Editing a minibinder against a plant repeat protein

The target is the pentacotripeptide-repeat region of a PRORP domain-containing protein from Brassicaceae, the mustard family.

Target sequence: MSLRGVVANTVTYSTLIQGFCQSGKLNVAKELFQEMVSEGAHPDIVTYGILLDGLCDNGELEEALGILEKMHKSKMDFDISIYNIIIHGMCNASKVDDAWDLFCSLPLKGVKPNVKTYTIMIGGLCKKDSLSEAGLLFRKMGEDGVAPNSGTYNTLIRAHLRGSDISNSVELIEDMKSCGFSADASTVKIVMDMLVDGRLDKSFLVMLS

The site lies mainly on its C-terminal helices, where hydrophobic side chains sit among charged ones. A 72-residue minibinder lays two helices against this surface.

Starting binder: MKKLLKEILRLIIKGILYAIVAILERVEKKSGGNPELAQRVLKKVLKEFSEEFDPIEKIEKYIDRYDDDDDE

The two are predicted to dock like this:
């Protein structure tokens, strides 16, 4: 019965930590996390996810990895959502090989990658300009029983457009549409920019519609 | 709820796409295929529509970031 103050503090701290991470006040978020622990409000998996996501988004991968190690030492049971945050953070920090190693290790840990996991890793490979490897992983996700979604297709399409690989972009767009998906705002903006630059013509907009 | 919001955004994006294409087709027809005029109009149209996409992009990123538990 004396848990009400501890639970309310955990939710309150997690909400504040998230808000400060989103506003770019990472040091305040970290101070709140320390205060949370010192006040006896125990961070749970949601709290750690919020902090890890905030750290990765603000370029603090090394600190996020340190927290992940503490979570392991605490024997905390965490799922694919935590790994997705870290893999994405690794990709954003240009540590794609590390992200790949972690991704490949997930089945050995008993954690099944989901659509978001594959899409994040595909995006990382695209940032590294490893488009052929991204394509292989895209096929493998289907073979593993994980169907690509709109995000997956748009991630690949944007990467091929940025690389001026127009023929593969067209093929991917046609595949995407045959599955019932359509271009997202980021993809349309890239096509519009390329139209302005003269790298595409208006037929690309017709094909996207 | 979140799936419905994604579908609404998808429809909005397609609607803007159709509008852009229709505008460009009309300009091309009236210009007699003049590529310099078409390019100038395209830049102006795209600048205006880029502002329309900015809030859509923010909403899409928000949904994708905080809708991790939905499998779509």
């Amino acid at each position: 019965m004396s848990l009400r103050g501890v639970v309310a503090n955990t939710v309150t701290y997690s909400t504040l930590i998230q808000g400060f991470c989103q506003s770019g006040k990472l040091n305040v978020a970290k101070e709140l996390f320390q205060e949370m622990v010192s006040e006896g409000a125990h961070p749970d998996i949601v709290t750690y996810g919020i902090l890890l996501d905030g750290l990765c988004d603000n370029g603090e991968l090394e600190e996020a990895l340190g927290i992940l190690e503490k979570m392991h030492k605490s024997k905390m049971d965490f799922d694919i959502s935590i790994y997705n945050i870290i893999i994405h953070g690794m990709c954003n920090a240009s540590k794609v090989d590390d992200a790949w190693d972690l991704f490949c290790s997930l089945p050995l840990k008993g954690v099944k990658p989901n659509v978001k996991t594959y899409t994040i890793m595909i995006g990382g490979l695209c940032k590294k300009d490893s488009l052929s490897e991204a394509g292989l992983l895209f096929r493998k996700m289907g073979e593993d029983g994980v169907a690509p979604n709109s995000g997956t297709y748009n991630t690949l399409i944007r990467a091929h457009l940025r690389g001026s690989d127009i023929s593969n972009s067209v093929e991917l767009i046609e595949d995407m549409k045959s599955c019932g998906f359509s271009a997202d705002a980021s993809t349309v903006k890239i096509v519009m920019d390329m139209l302005v630059d003269g790298r595409l013509d208006k037929s690309f907009l017709v094909m996207l519609s | 709820m979140k799936k419905l919001l994604k579908e609404i955004l998808r429809l909005i994006i397609k609607g803007i796409l159709y509008a852009i294409v229709a505008i460009l087709e009309r300009v091309e027809k009236k210009s007699g295929g003049n590529p310099e005029l078409a390019q100038r109009v395209l830049k102006k149209v795209l600048k205006e529509f880029s502002e329309e996409f900015d809030p859509i992009e923010k909403i899409e990123k928000y949904i994708d970031r905080y809708d991790d538990d939905d499998d779509e």

All structures and binding changes here are computed predictions, not laboratory observations. Each step edits the running best, initially this starting binder.

What does L17I do in the binder's first helix? Prediction: it strengthens binding and is kept. Isoleucine retains target Val188 and Ser209 but leaves Leu208, while binder Ile20 and Leu24 reach target Met192 and Lys202, respectively. Branching nearer the backbone may help the helix settle.

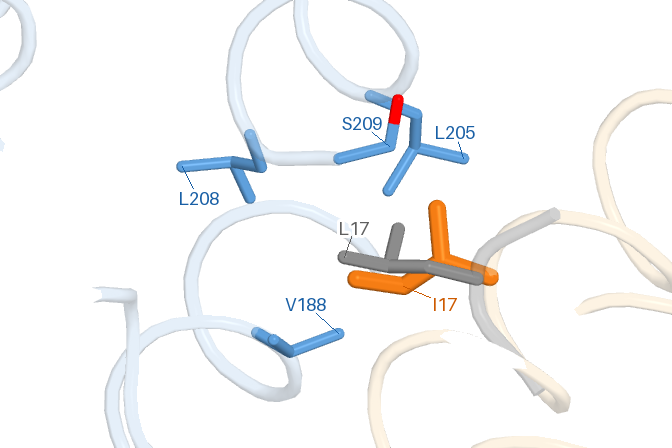
L17I beside target Val188, Leu208 and Ser209, with the old side chain gray, the new orange and target residues blue. Dashes in these pictures mark polar contacts in a single prediction; the text goes by what most predictions agree on, which may be fewer bonds.

How does E60Q fare in the second helix? Prediction: a large loss, so it is dropped. Glutamate hydrogen-bonds to the target's Ala185 backbone, close to negatively charged Asp184. Glutamine should ease that repulsion, yet the binder cannot be placed reliably. The contacts don't explain why.

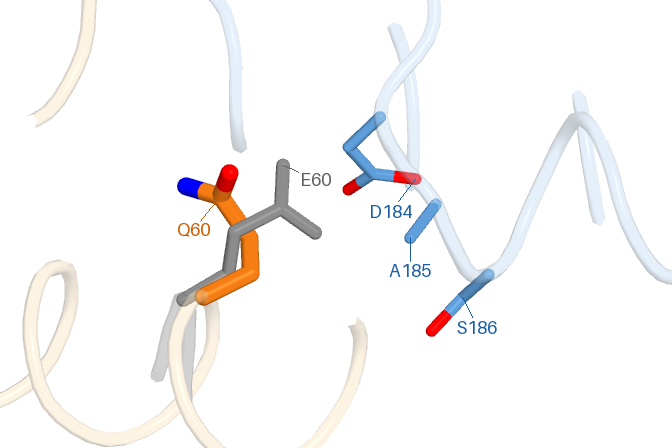
E60Q overlaid on the earlier pose, near target Asp184 and Ala185.

What about K43I, earlier in that helix? Prediction: very harmful. Lysine rests against target Val196, seemingly a good partner for isoleucine, but the binding arrangement becomes uncertain. Lysine's charge or reach may matter.

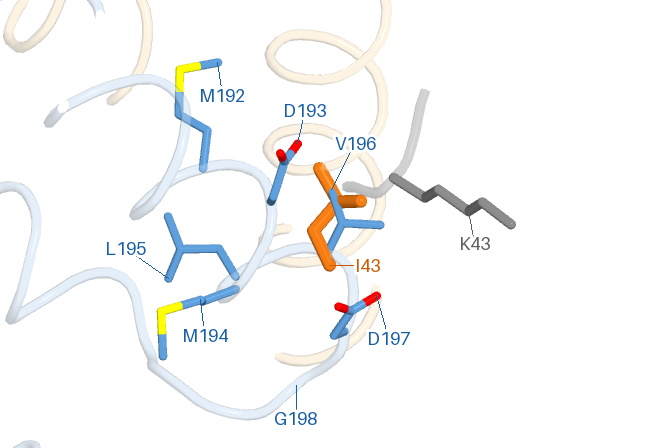
K43I on the earlier pose, near target Asp193, Val196 and Asp197.

What happens when F53W enlarges a second-helix ring? Prediction: it weakens binding. Phenylalanine lies against target Ala185, Val188 and Lys189, whereas tryptophan meets Val196 and Lys202 in a different pose. The original spot may be too tight for it.

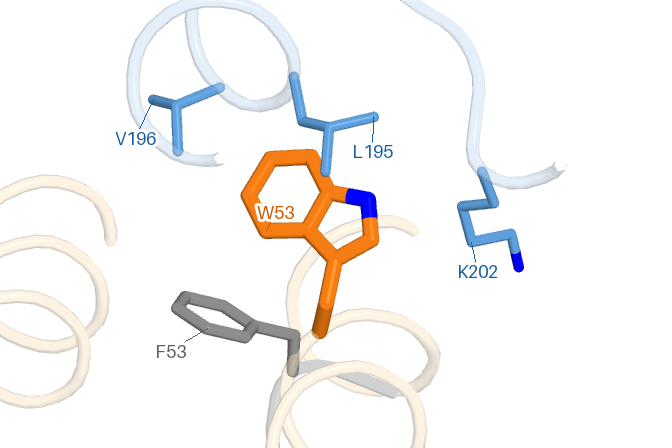
F53W near target Val196 and Lys202, with the old binder laid onto the new pose.

How do L24F and E60Y, one on each helix, fare together? Prediction: a large loss. Leucine touched target Lys202, and glutamate met Asp184 and Ala185. With both rings added, no dependable pose emerges, and either could be responsible.

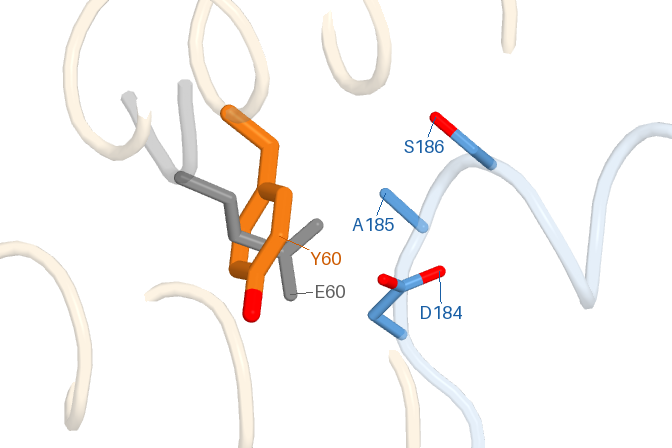
E60Y with target Asp184, Ala185 and Ser186.

Does F49I in the second helix matter? Prediction: it greatly weakens binding. Phenylalanine only grazes target Met192, yet replacing it leaves the binder's placement unresolved. Perhaps the ring supports the binder's own fold.

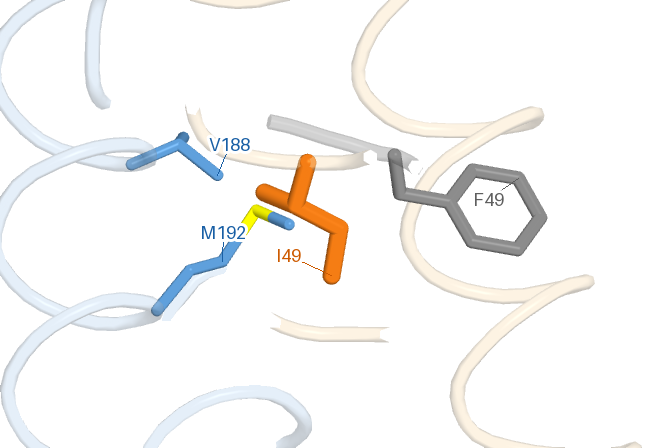
F49I on the earlier pose, beside target Val188 and Met192.

What about D64G, late in the second helix, with D71N in the tail? Prediction: very harmful, with no trustworthy pose. Binder Asp64 made a backbone hydrogen bond to target Lys116, and Asp71 brushed target Asn149. Glycine may loosen the helix, though its effect isn't isolated.

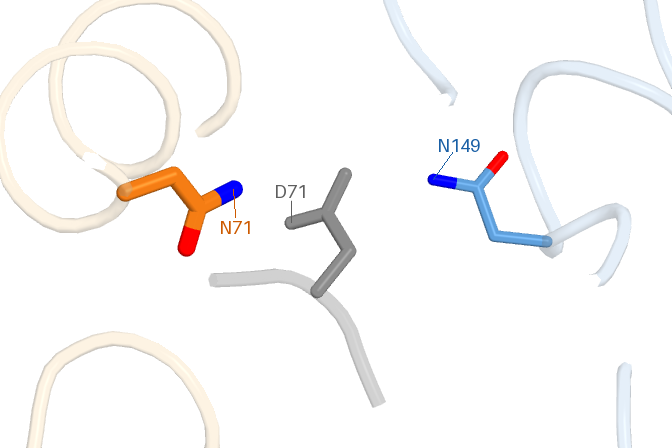
D71N on the earlier pose, near target Asn149.

What does L46Y bring to the second helix? Prediction: a gain, making this the running best. Tyrosine covers the same target residues as leucine, Met192, Leu195 and Val196, and may fill this hydrophobic patch more fully. Binder Ile17 also gains target Leu205, while binder Glu25 leaves target Lys202.

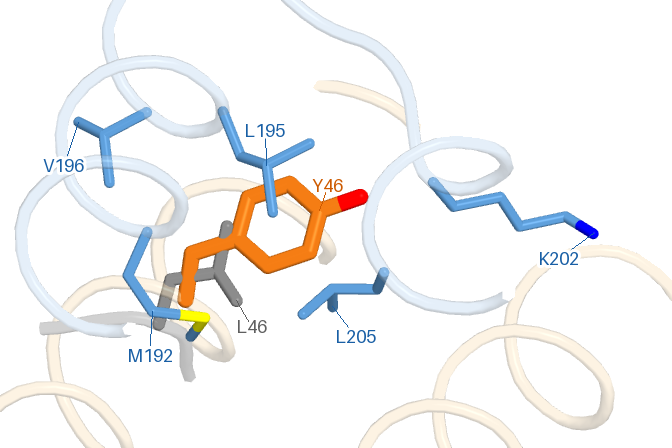
L46Y with target Met192, Leu195 and Val196.

How does K43V fare on this new background? Prediction: it sharply weakens binding. Short, branched valine replaces the lysine lying against target Val196, and as with isoleucine, no clear pose results.

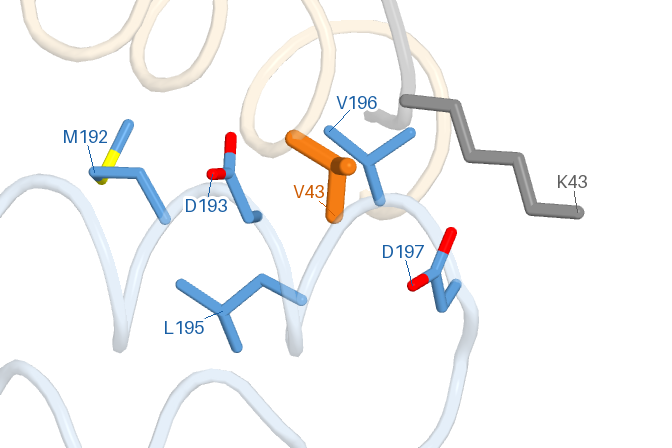
K43V on the earlier pose, near target Asp193, Val196 and Asp197.

And K43M, with its longer, flexible chain? Prediction: another large loss. Methionine could plausibly reach target Val196, but the placement is again uncertain. All three replacements remove a positive charge, suggesting that lysine offers more than packing.

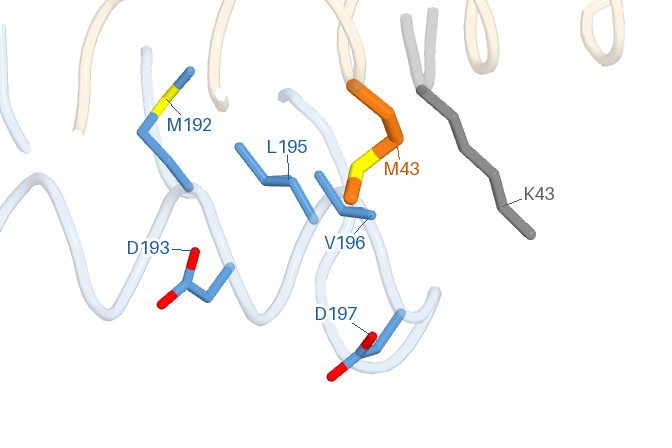
K43M on the earlier pose, beside target Asp193, Val196 and Asp197.

What comes of pairing Y18M in the first helix with F53L? Prediction: helpful, and both are carried forward. Neither residue at binder position 18 touches the target steadily. Leucine keeps phenylalanine's target partners, Ala185, Val188 and Lys189. Binder Tyr46 trades target Leu195 for a hydrogen bond to Asp193, and binder Gln39 bonds to the target's Val196 backbone. The smaller leucine may let the helix reseat, but neither edit can take sole credit.

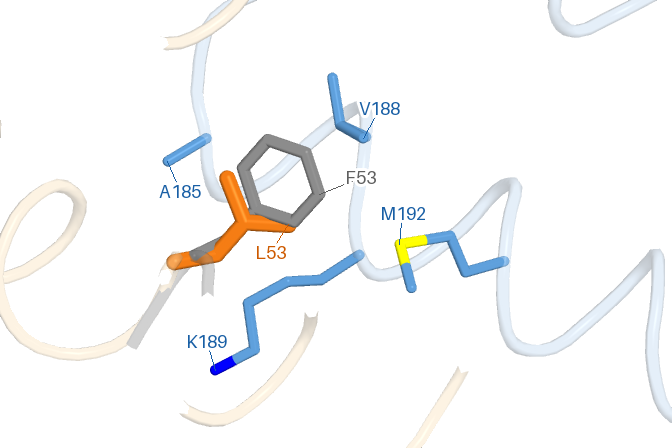
F53L among target Ala185, Val188, Lys189 and Met192.

What if I13M in the first helix accompanies L53R? Prediction: the pair greatly weakens binding. Isoleucine sat against target Asp184 and Ala185, leucine against Ala185, Val188 and Lys189, and the variant finds no convincing pose. Arginine may suit neither the hydrophobic surface nor the nearby lysine, though methionine could contribute.

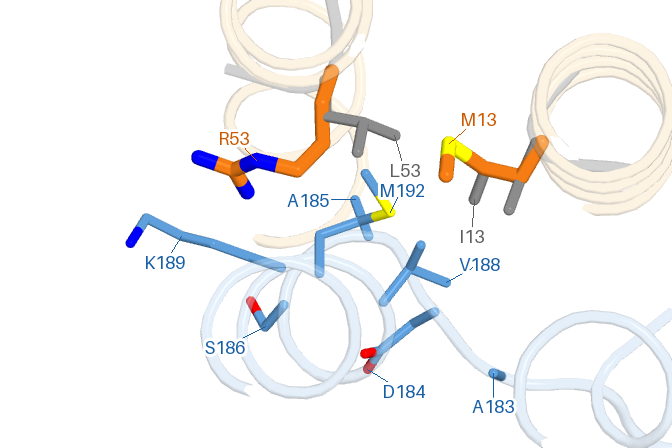
I13M and L53R with target Asp184, Ala185, Val188 and Lys189.

What does reversing the last residue's charge with E72K do? Prediction: harmless but no real gain, so it isn't kept. Glutamate touches target Ser150 and Phe181, while lysine has no lasting partner. Those tail contacts appear dispensable.

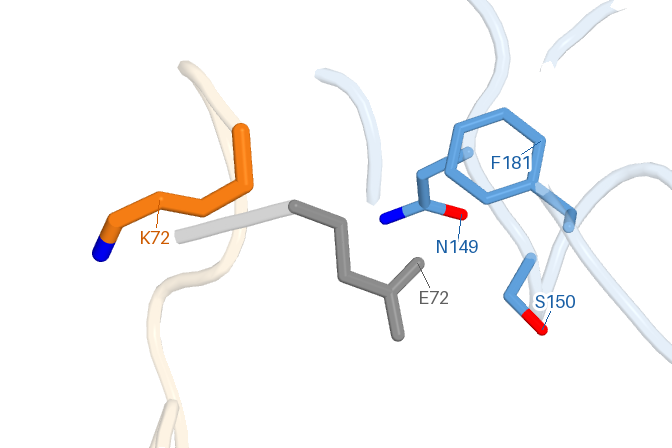
E72K near target Ser150 and Phe181.

How about I17F with D64L? Prediction: a large loss. Phenylalanine keeps target Val188, Leu205, Leu208 and Ser209, but binder Arg10 loses target Ser182, and binder Val21 loses target Leu205 and Val206. The ring may wedge the first helix away. Binder position 64 also loses its backbone bond to target Lys116, so the cause remains open.

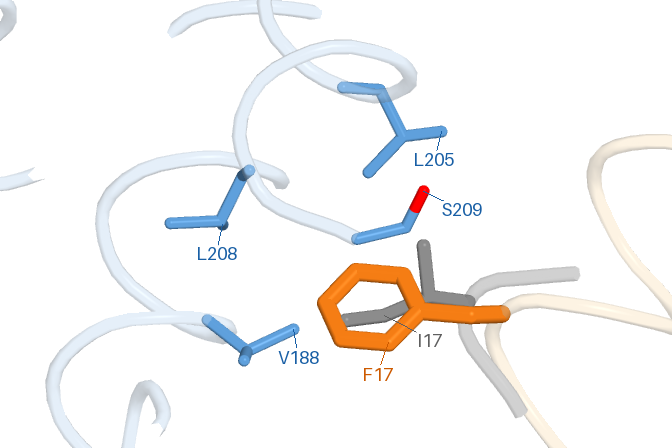
I17F among target Val188, Leu205, Leu208 and Ser209.

What follows from Q39L in the second helix plus E72W? Prediction: little change, and the running best stands. Leucine gives up glutamine's hydrogen bond to the target's Val196 backbone. Tryptophan swaps target Ser150 and Phe181 for a bond from its own backbone to Asn149. These effects may be small or may cancel.

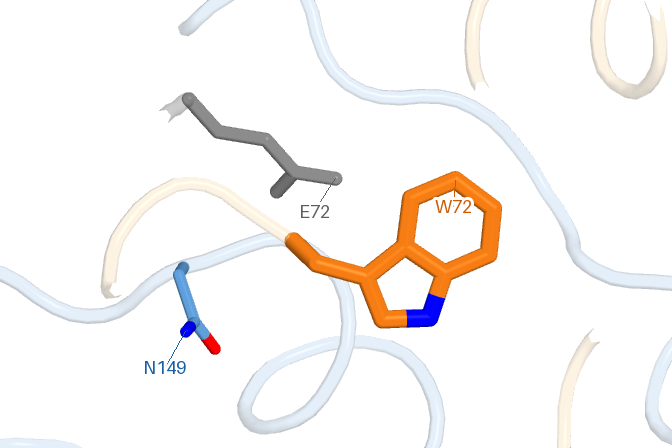
E72W near target Asn149, with the old binder laid onto the new pose.

How does E25D in the first helix fare alongside E60Q? Prediction: the pair strengthens binding and is kept. The shorter aspartate turns simple contact with target Lys202 into a salt bridge. Glutamine preserves the bond to the target's Ala185 backbone while removing a like charge beside Asp184. Both look favorable, but E60Q alone was a large predicted loss earlier, so its effect seems to depend on the surrounding sequence.

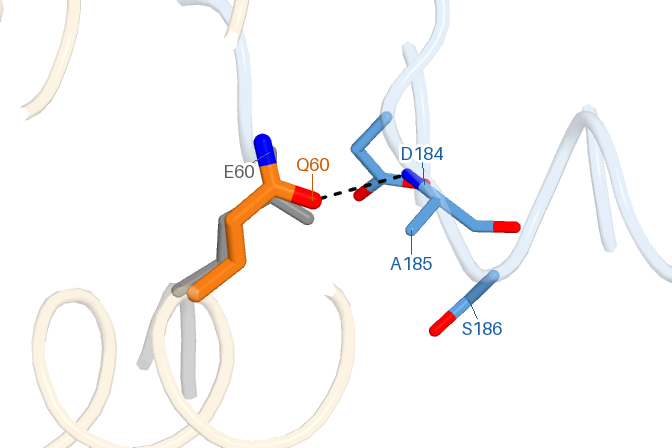
E60Q with target Asp184, Ala185 and Ser186.

What about I13T with D69L in the tail? Prediction: very harmful. Threonine only skims target Asp184 and Ala185, where isoleucine packed, and binder position 69 moves from target Val115 to Gly49 and Ile50. Binder Arg10 leaves target Ser182, and binder Gln60 loses its bond to target Ala185. New hydrogen bonds near the tail apparently don't compensate, and either edit could be the cause.

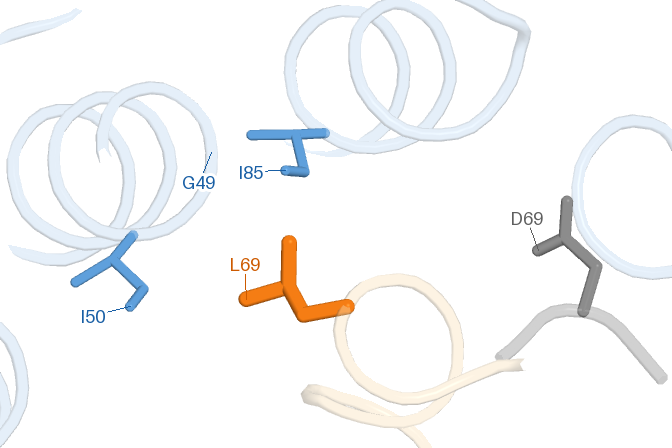
D69L near target Gly49, Ile50 and Ile85, with the old binder laid onto the new pose.

The overall best carries L17I, Y18M, E25D, L46Y, F53L and E60Q. It is a large predicted gain over the start, with a confidently modelled interface.

Final binder: MKKLLKEILRLIIKGIIMAIVAILDRVEKKSGGNPELAQRVLKKVYKEFSEELDPIEKIQKYIDRYDDDDDE

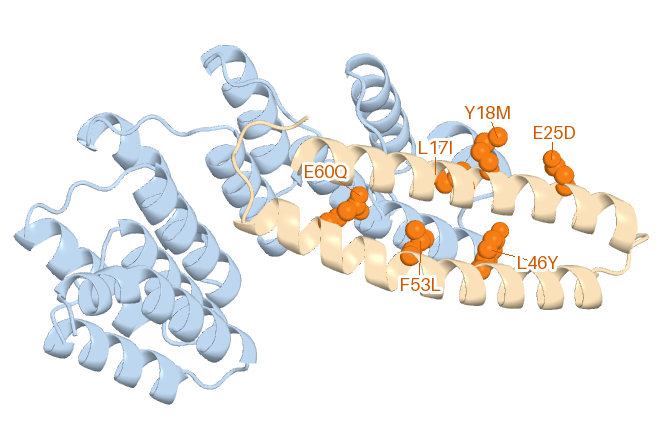
The final complex, with the target pale blue, the binder pale orange and changed side chains as orange spheres.

The predictions favor a hydrophobic core of carefully sized side chains: binder Ile13 against target Asp184 and Ala185, binder Ile17 against target Val188 and Leu205, and binder Leu53 against target Ala185 and Val188. There is room for an aromatic ring at binder position 46, over target Met192, Leu195 and Val196.

Around that core, they favor complementary polar groups. Binder Asp25 and Glu28 pair with target Lys202, binder Asp54 and Glu57 with target Lys189, and binder Arg65 with target Asp53 and Asp57. Binder position 60 hydrogen-bonds to the target's Ala185 backbone, with glutamine favored only in the company of the other retained edits.

On the binder, the predictions argue against hydrophobic replacements for Lys43, isoleucine at 49 and tryptophan at 53. Paired edits also suggest caution with arginine at 53, phenylalanine at 17 and replacing Ile13 or Asp64, while the last residue appears free to vary.